Target, the mRNA interferase YafQ from Actinomycetes: MPEREIAYRPAFLRDVKRLKRKHYDMEALKTAIQAVADRRADWLRQHRDHQLTGNLSAYRELHIAADWLLLYTIESDGTLVLARTGSHDQLL

Starting design, a 79-residue minibinder: DDDDDERYLSLDAMLFVLLIKLELLVKALFAAGDYEEARREAFEMMREFVEEASVESGRPKSYVRRLARAMVERVLAEQ

Predicted structure:
Amino acid sequence: MPEREIAYRPAFLRDVKRLKRKHYDMEALKTAIQAVADRRADWLRQHRDHQLTGNLSAYRELHIAADWLLLYTIESDGTLVLARTGSHDQLL
Amino acid sequence: DDDDDERYLSLDAMLFVLLIKLELLVKALFAAGDYEEARREAFEMMREFVEEASVESGRPKSYVRRLARAMVERVLAEQ
């Protein structure tokens, strides 16, 4: 499989900074990002990966853990763009 | 100092993402099954990464190299 390019929006870095400050399990976030990048279908299904609806329909969402989301997009060229990460209330 | 910690947290968030990209590339080298070739290529990738990621993240090369080397050696140990 060709390797996905990974990019991020500025808001994603602010989210990561917040999560690091609060001592979140950064290995769990890494695992989720890698699962998307590697197209690990079983992992993604287990973590409720799905397309959002409405005005957010460009985004996909998965659940890293209880009340911990990763929002991302896959661009037409296959690039994984990391958009946001954090609790439902912070992101949605 | 709290201001220094906040600055480094922002820079380290960027480096965290960049290191994830490197780790995926390094792991892919070992999927081909030739350990010694993959090992040489991994350290080559690491050297190029250190130059580019230091510029992009704003962290010193020595700091970036320490993190990247630790990751590469962890991946090697898992093979």
């Amino acid at each position: 499989m060709p390797e996905r390019e990974i990019a991020y929006r500025p808001a994603f870095l602010r989210d990561v900074k917040r999560l690091k400050r609060k001592h979140y399990d950064m290995e769990a976030l890494k695992t989720a990002i890698q699962a998307v990048a590697d197209r690990r279908a079983d992992w993604l299904r287990q973590h409720r990966d799905h397309q959002l609806t409405g005005n957010l329909s460009a985004y996909r969402e998965l659940h890293i853990a209880a009340d911990w989301l990763l929002l991302y997009t896959i661009e037409s060229d296959g690039t994984l763009v990391l958009a946001r990460t954090g609790s439902h209330d912070q992101l949605l | 100092d709290d201001d220094d910690d906040e600055r480094y947290l922002s820079l380290d968030a960027m480096l965290f993402v960049l290191l994830i990209k490197l780790e995926l590339l390094v792991k892919a080298l070992f999927a081909a099954g030739d350990y010694e070739e993959a090992r040489r290529e991994a350290f080559e990738m690491m050297r190029e990464f250190v130059e580019e990621a230091s510029v992009e993240s704003g962290r010193p090369k020595s700091y970036v190299r320490r993190l990247a080397r630790a990751m590469v050696e962890r991946v090697l140990a898992e093979q």

The site was a mostly helical face of YafQ, edged by a strand carrying Ile6 and Tyr8. Its hydrophobic residues, including Phe12, Leu13, Val16, Met26, Leu29 and Ile33, were bordered by the basic Lys17, Lys20, Arg21 and Lys30. The binder laid its first helix across this surface, with its acidic N-terminal loop beside target Lys17 and Arg21.

All structures and binding outcomes here came from computation, not experiment. Each mutant was made from and compared with the parent, meaning the best design up to that point.

## Glu6 to Asp, Ser10 to Asp

Mutating Glu6 to Asp and Ser10 to Asp was predicted to leave binding about the same, and the parent was kept. In the binder's loop, the shorter Asp6 retained the salt bridge to target Arg21 but let go of Lys17. Asp10 bridged to that lysine instead, replacing the serine's hydrogen bond, so the charge pairing seemed simply to have moved.

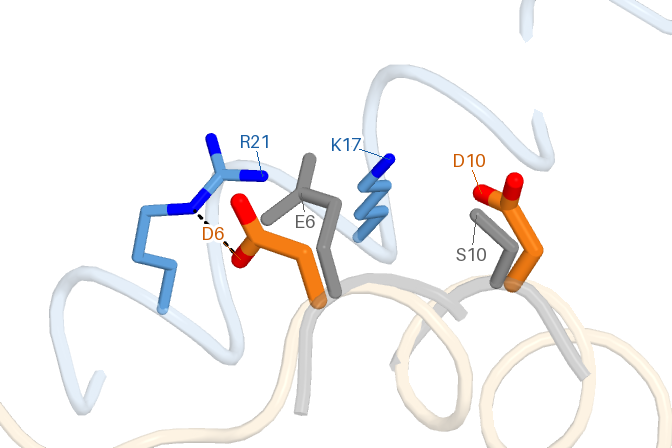
Glu6 to Asp and Ser10 to Asp beside target Lys17 and Arg21, with old side chains gray, new ones orange and target residues blue. The close-ups each come from a single predicted structure, whose polar contacts are dashed; the text goes by what most predictions agree on, which may be fewer bonds.

## Lys21 to Ser, Leu24 to Ser

With Lys21 to Ser and Leu24 to Ser in the first helix, the binder was expected to bind far worse. Lys21 had formed a salt bridge with target Glu5 and lain against Ile6, hydrogen bonding to its backbone, while Leu24 had rested on target Gln34. The mutant could not be placed reliably, perhaps because serine was too short to reach these partners.

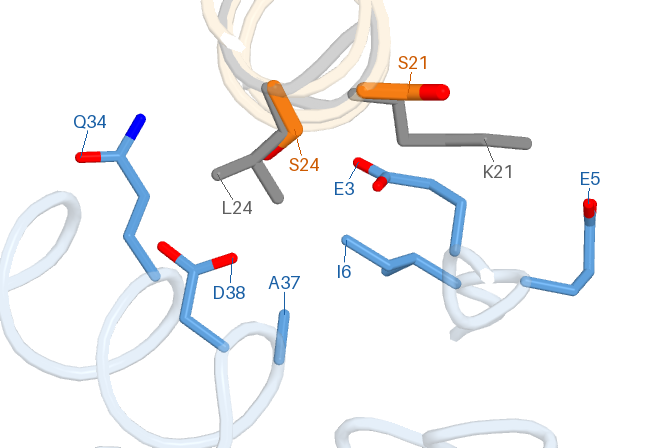
Lys21 to Ser and Leu24 to Ser, overlaid on the parent's pose near target Glu5, Ile6 and Gln34.

## Glu6 to Asp, Leu9 to Glu

With Glu6 to Asp and Leu9 to Glu, the modelled hold on the target was essentially unchanged, and neither mutation was retained. Asp6 still touched target Lys17 but formed a salt bridge only with Arg21. Glu9 gave up the leucine's contact with target Lys20 and also paired with Arg21, which may have offset the losses.

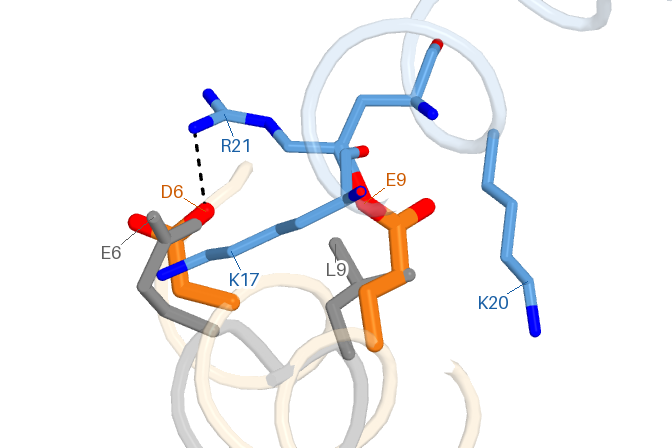
Leu9 to Glu and Glu6 to Asp with target Lys17, Lys20 and Arg21.

## Met14 to Gln, Val55 to Glu

Changing Met14 to Gln and Val55 to Glu compromised predicted binding. Gln14 kept the methionine's contact with target Leu13 and added a hydrogen bond to Tyr8, though that may not have repaid the cost of putting a polar amide against a hydrophobic patch. Position 55, in the binder's second helix, had no lasting target contact in either form, but an effect on the fold remained possible.

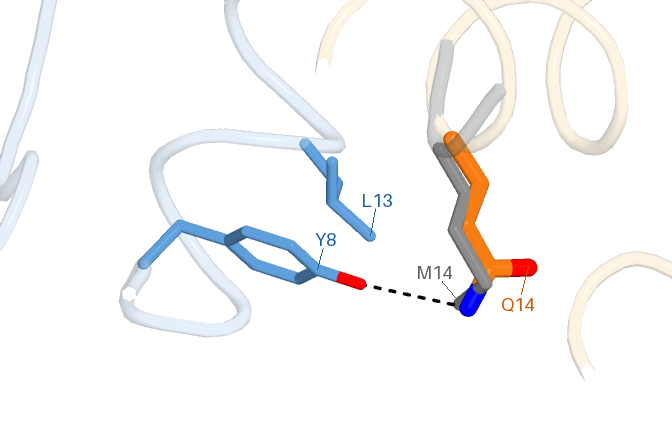
Met14 to Gln beside target Tyr8 and Leu13.

## Glu6 to Gly, Val17 to Phe

The mutant carrying Glu6 to Gly and Val17 to Phe was predicted to bind much more weakly, and its position on the target was uncertain. Val17 had sat against target Tyr8 and Phe12, where a phenyl ring may not have fitted. Glycine also removed the carboxylate that had paired with target Lys17 and Arg21.

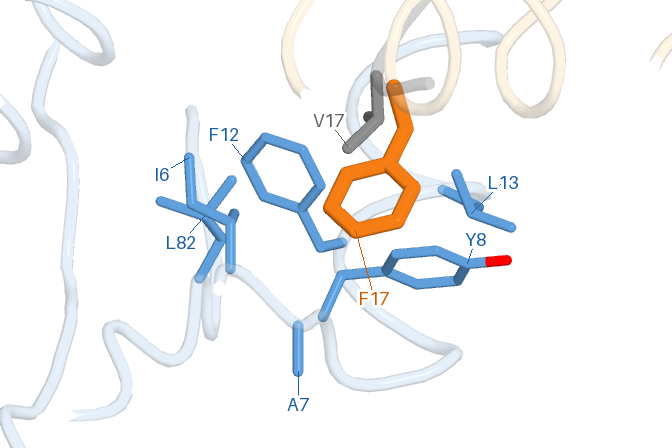
Val17 to Phe among target Ile6, Tyr8, Phe12 and Leu13.

## Ser10 to Asp, Ala13 to Gly

With Ser10 to Asp and Ala13 to Gly, the computed hold loosened. Ala13 had nestled against target Val16 and Lys17, whereas glycine only grazed Leu13 and Val16, and Asp10 did not replace the serine's hydrogen bond to Lys17. The backbone of binder Leu11 gained a hydrogen bond to target Lys20, but Leu9 left that lysine and Glu6 lost its bridge to target Arg21. Glycine's missing methyl group and low helix propensity offered a possible explanation.

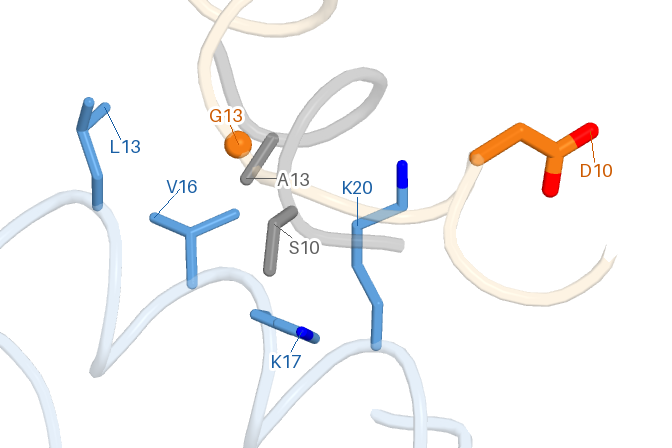
Ala13 to Gly and Ser10 to Asp with target Leu13, Val16, Lys17 and Lys20.

## Met14 to Leu, Ile20 to Thr

Mutating Met14 to Leu and Ile20 to Thr improved predicted binding, and this mutant became the parent. Leu14 reached target Tyr8 as well as Leu13, suggesting a better hydrophobic fit. Thr20 preserved the isoleucine's contacts with target Lys30 and Ile33 using a smaller, more polar side chain, which may have suited the lysine's surroundings. Either mutation could have supplied the gain.

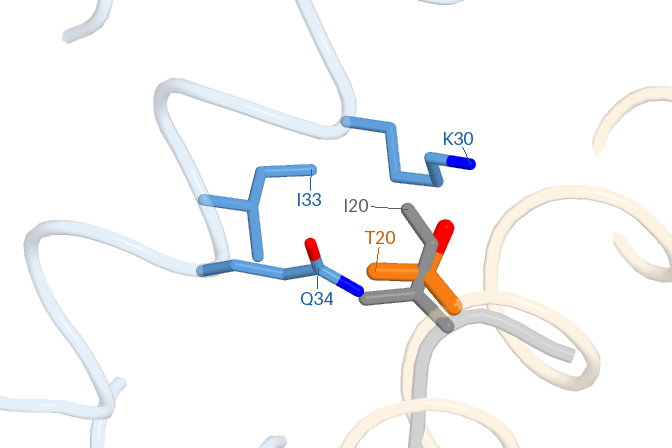
Ile20 to Thr beside target Lys30, Ile33 and Gln34.

## Leu9 to Tyr, Lys21 to Met

With Leu9 to Tyr and Lys21 to Met in place, the binder was expected to bind far worse, and no dependable complex emerged. Leu9 had lain among target Lys17, Lys20 and Arg21, possibly too confined a spot for tyrosine. Methionine lacked the amino group with which binder Lys21 could hydrogen bond to the backbone of target Ile6.

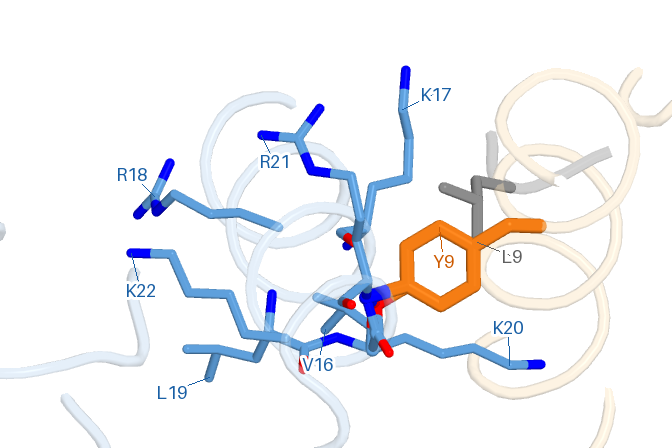
Leu9 to Tyr near target Lys17, Lys20 and Arg21.

## Ser10 to His, Glu23 to Leu

With Ser10 to His and Glu23 to Leu, the predicted hold weakened sharply. Ser10 had hydrogen bonded to target Lys17, and Glu23 had formed a salt bridge with target Lys30. Leucine could not balance that charge, a plausible cause, although the mutant's placement was too doubtful to confirm it.

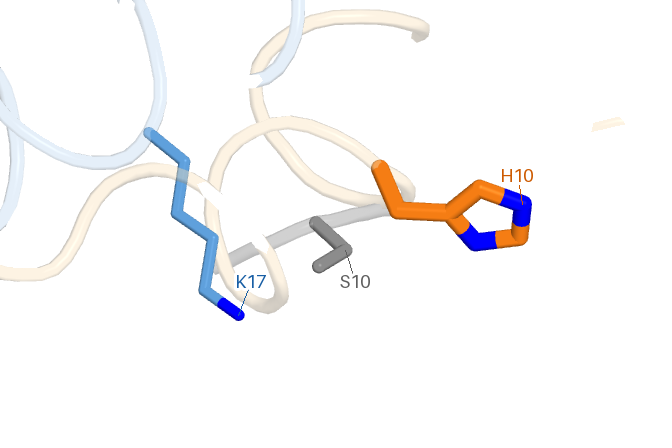
Ser10 to His, overlaid on the parent's pose beside target Lys17.

## Asp2 to Pro, Glu6 to Pro

Changing Asp2 to Pro and Glu6 to Pro was predicted to impair binding. Asp2 had made no persistent contact, Glu6 by now only brushed target Arg21, and neither proline engaged the target. Binder Thr20 gained contact with target Gln34, but Leu9 parted from target Lys20 and Ala28 from target Glu3. A stiffer, less acidic loop may have matched the basic rim less well.

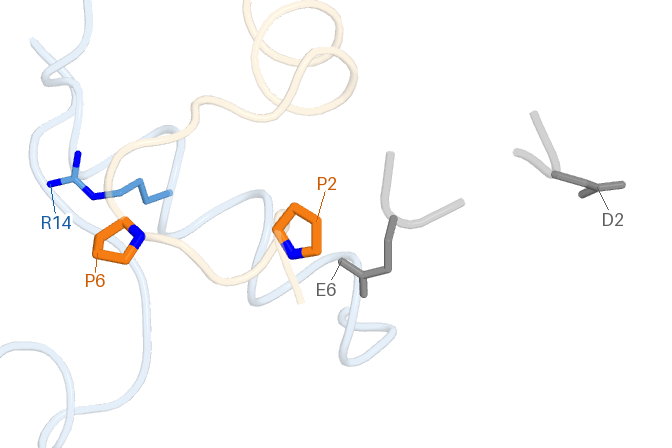
Glu6 to Pro and Asp2 to Pro with target Arg14, the parent overlaid on the mutant's pose.

## Ala13 to Arg, Arg74 to Lys

The mutant with Ala13 to Arg and Arg74 to Lys was computed to bind far worse and had no trustworthy pose. Arginine probably brought too much bulk and positive charge to the alanine's seat against target Val16 and Lys17. In the binder's third helix, Arg74 had stood near the like-charged target Lys30, and lysine kept that charge.

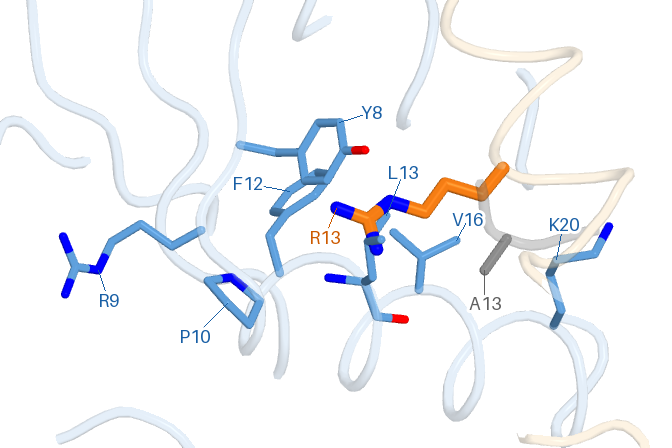
Ala13 to Arg, overlaid on the parent's pose near target Phe12, Leu13, Val16 and Lys20.

## Asp4 to Ile, Thr20 to Trp

With Asp4 to Ile and Thr20 to Trp, the modelled hold loosened greatly, leaving the binding mode unresolved. Thr20 had fitted against target Lys30 and Ile33, where isoleucine had also been accommodated but an indole ring was probably too large. Ile4 meanwhile took a negative charge from the binder's loop.

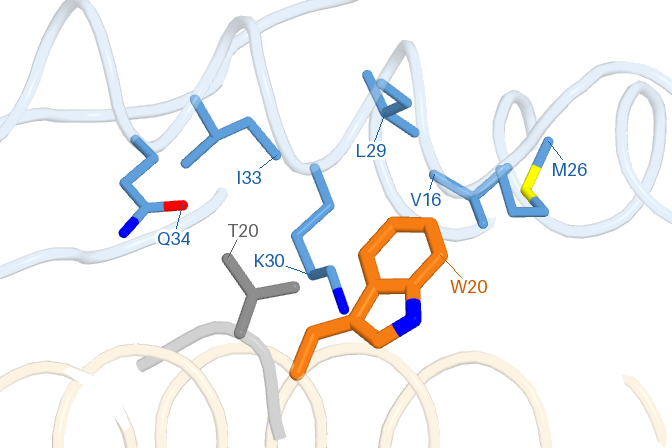
Thr20 to Trp among target Leu29, Lys30, Ile33 and Gln34.

## Leu14 to Gln, Thr20 to Ile

Mutating Leu14 to Gln and Thr20 to Ile severely compromised predicted binding. Gln14 again touched target Leu13 and hydrogen bonded to Tyr8, while Ile20 still met target Lys30 and Ile33. Farther away, binder Leu9 left target Arg21, and Ser10 and Lys21 lost their hydrogen bonds to target Lys17 and Ile6. Together with the earlier Gln14 mutant, this suggested that nonpolar packing on Tyr8 was worth more than a hydrogen bond from this position.

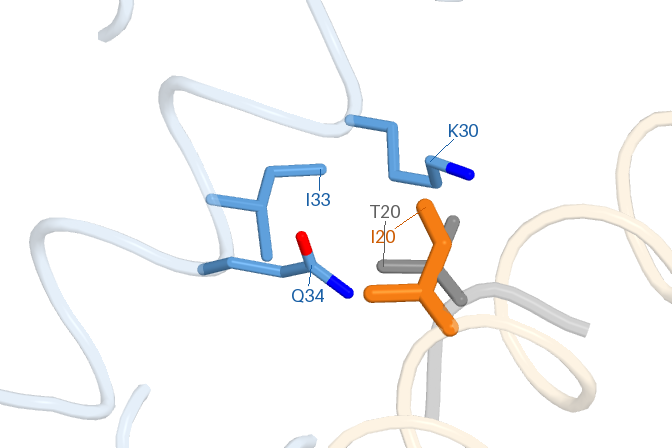
Thr20 to Ile beside target Lys30, Ile33 and Gln34.

## Phe16 to Tyr, Leu24 to Lys

With Phe16 to Tyr and Leu24 to Lys, the binder was expected to bind much less well and could not be positioned with confidence. Phe16 had lain against target Met26, Leu29 and Lys30, a largely nonpolar setting in which a hydroxyl may have gone unsatisfied. Lys24 replaced the leucine on target Gln34 and added positive charge opposite an already basic helix.

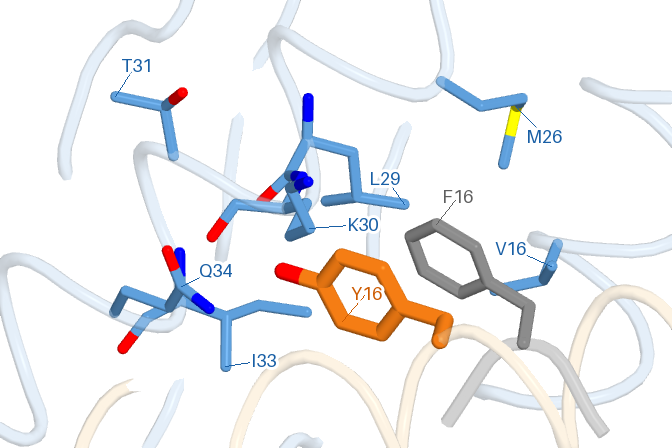
Phe16 to Tyr, overlaid on the parent's pose near target Met26, Leu29 and Lys30.

## Leu14 to Ile, Thr20 to His

With Leu14 to Ile and Thr20 to His, the computed hold became far weaker, and no reliable arrangement was found. Isoleucine, branching closer to the backbone, may not have reproduced the leucine's fit on target Tyr8 and Leu13. Histidine, like tryptophan before it, may have crowded target Lys30 and Ile33.

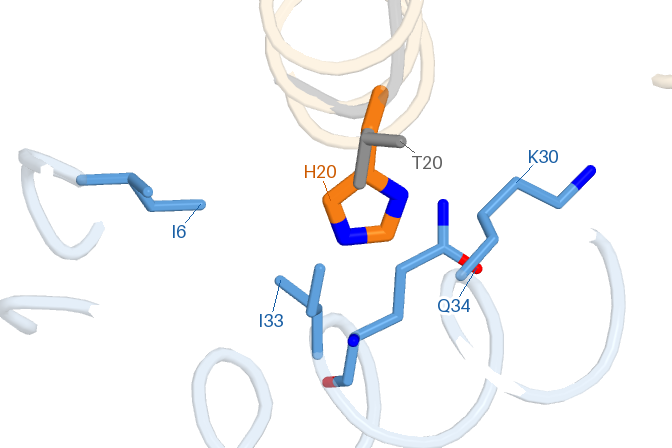
Thr20 to His, overlaid on the parent's pose near target Lys30, Ile33 and Gln34.

## Asp12 to Ser, Met71 to Leu

Changing Asp12 to Ser and Met71 to Leu improved predicted binding, and both mutations passed into the new parent. Their own contacts did not explain it: binder residue 12 only skimmed target Lys20 before and after, and residue 71, in the third helix, had no stable target contact.

The binder's loop did rearrange, which may have mattered. The Asp3 backbone hydrogen bonded to target Lys17, Asp4 formed a salt bridge with the same lysine, and Leu9 moved from target Lys17, Lys20 and Arg21 onto the nonpolar Pro10.

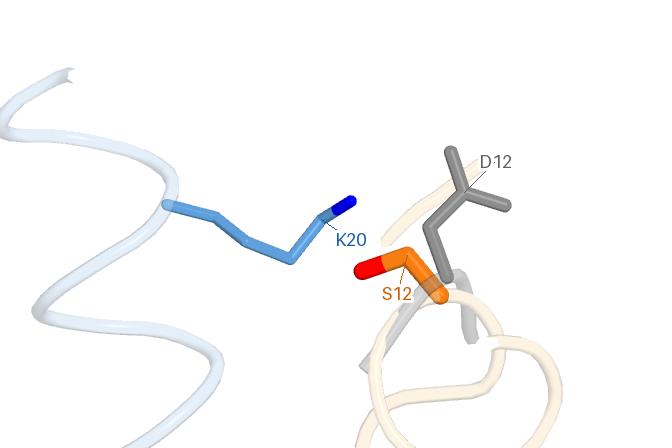
Asp12 to Ser beside target Lys20.

## Ser10 to Asp, Glu41 to Arg

With Ser10 to Asp and Glu41 to Arg in place, the binder was predicted to bind about as well as the parent, which was kept. Asp10 leaned on target Lys17 as serine had. Arg41, in the second helix, formed a salt bridge with target Glu3, and Ser12 gained a hydrogen bond to target Lys20. Losing the backbone bond from binder Asp3 to Lys17 may have cancelled these additions.

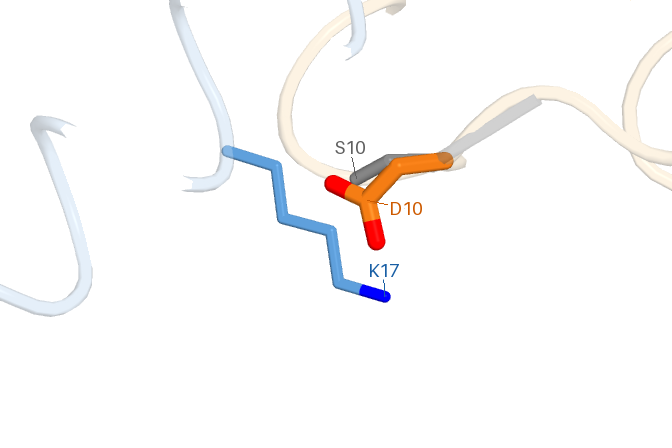
Ser10 to Asp beside target Lys17.

## Glu23 to Asp, Leu24 to Ser

With Glu23 to Asp and Leu24 to Ser, the modelled hold fell away steeply and the pose became uncertain. Glu23 had paired with target Lys30 and hydrogen bonded to Gln34, on which binder Leu24 also rested. Aspartate preserved the charge, so lost reach or packing at one or both positions was the likelier cause.

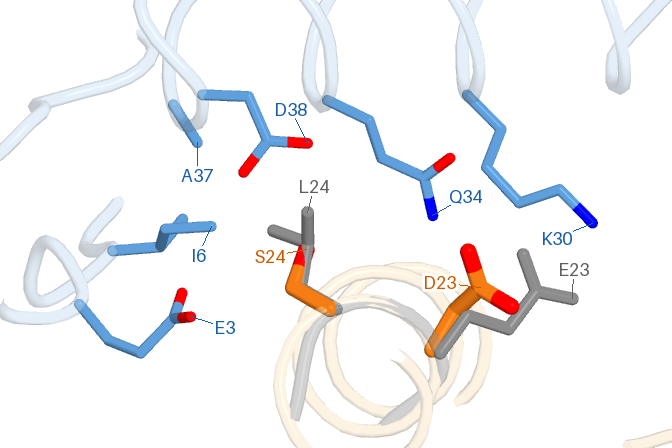
Glu23 to Asp and Leu24 to Ser, overlaid on the parent's pose near target Lys30 and Gln34.

## Asp3 to Arg, Leu19 to Arg

Mutating Asp3 to Arg and Leu19 to Arg was predicted to weaken binding greatly. The Asp3 backbone had bonded to target Lys17 and Leu19 had lain against target Lys30, but neither arginine found a lasting partner. The binder shifted, and its Asp4 lost the salt bridge to Lys17. Repulsion from the target's lysines was a reasonable explanation.

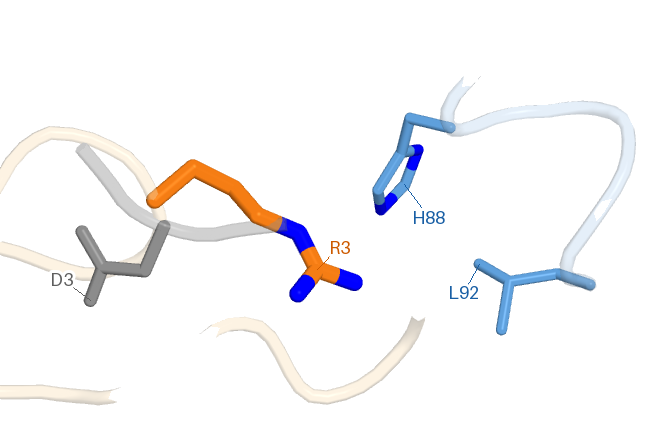
Asp3 to Arg with target His88 and Leu92, the parent overlaid on the mutant's pose.

## The final design and the target's preferences

The best design combined Asp12 to Ser, Met14 to Leu, Ile20 to Thr and Met71 to Leu. It was predicted to bind far better than the starting design, with a confidently modelled interface.

Final sequence: DDDDDERYLSLSALLFVLLTKLELLVKALFAAGDYEEARREAFEMMREFVEEASVESGRPKSYVRRLARALVERVLAEQ

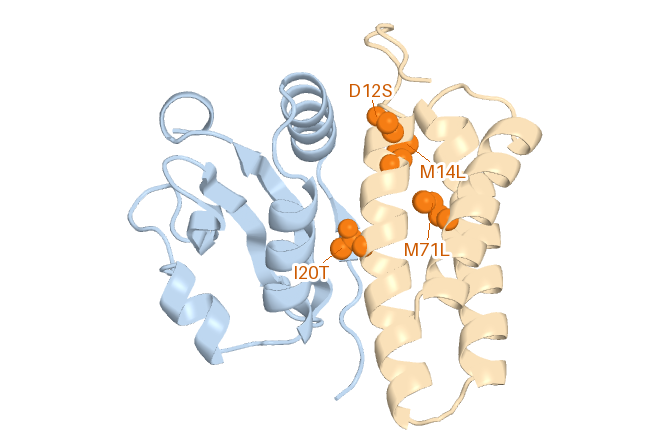
The whole final complex, with the target pale blue, the binder pale orange and side chains that differ from the start as orange spheres.

Because mutations came in pairs, preferences at single positions remained inferences. The predictions favored a first helix with a closely fitted nonpolar face: a small Ala13 against target Leu13 and Val16, Leu14 and Val17 against target Tyr8, and Phe16 among target Val16, Met26, Leu29 and Ile33. Farther along the binder, they favored a compact Thr20, a long acidic Glu23, and leucines at 19 and 24 around target Lys30 and Gln34, with Lys21 reaching target Ile6. An acidic loop suited target Lys17 and tolerated some relocation of its charges.

The predictions disfavored mutants with rings at binder positions 17 or 20, glycine or arginine at 13, glutamine at 14, tyrosine at 9 or 16, or prolines in the loop. They also argued against shortening the side chains at 21, 23 and 24, and against adding positive charge opposite the target's lysines.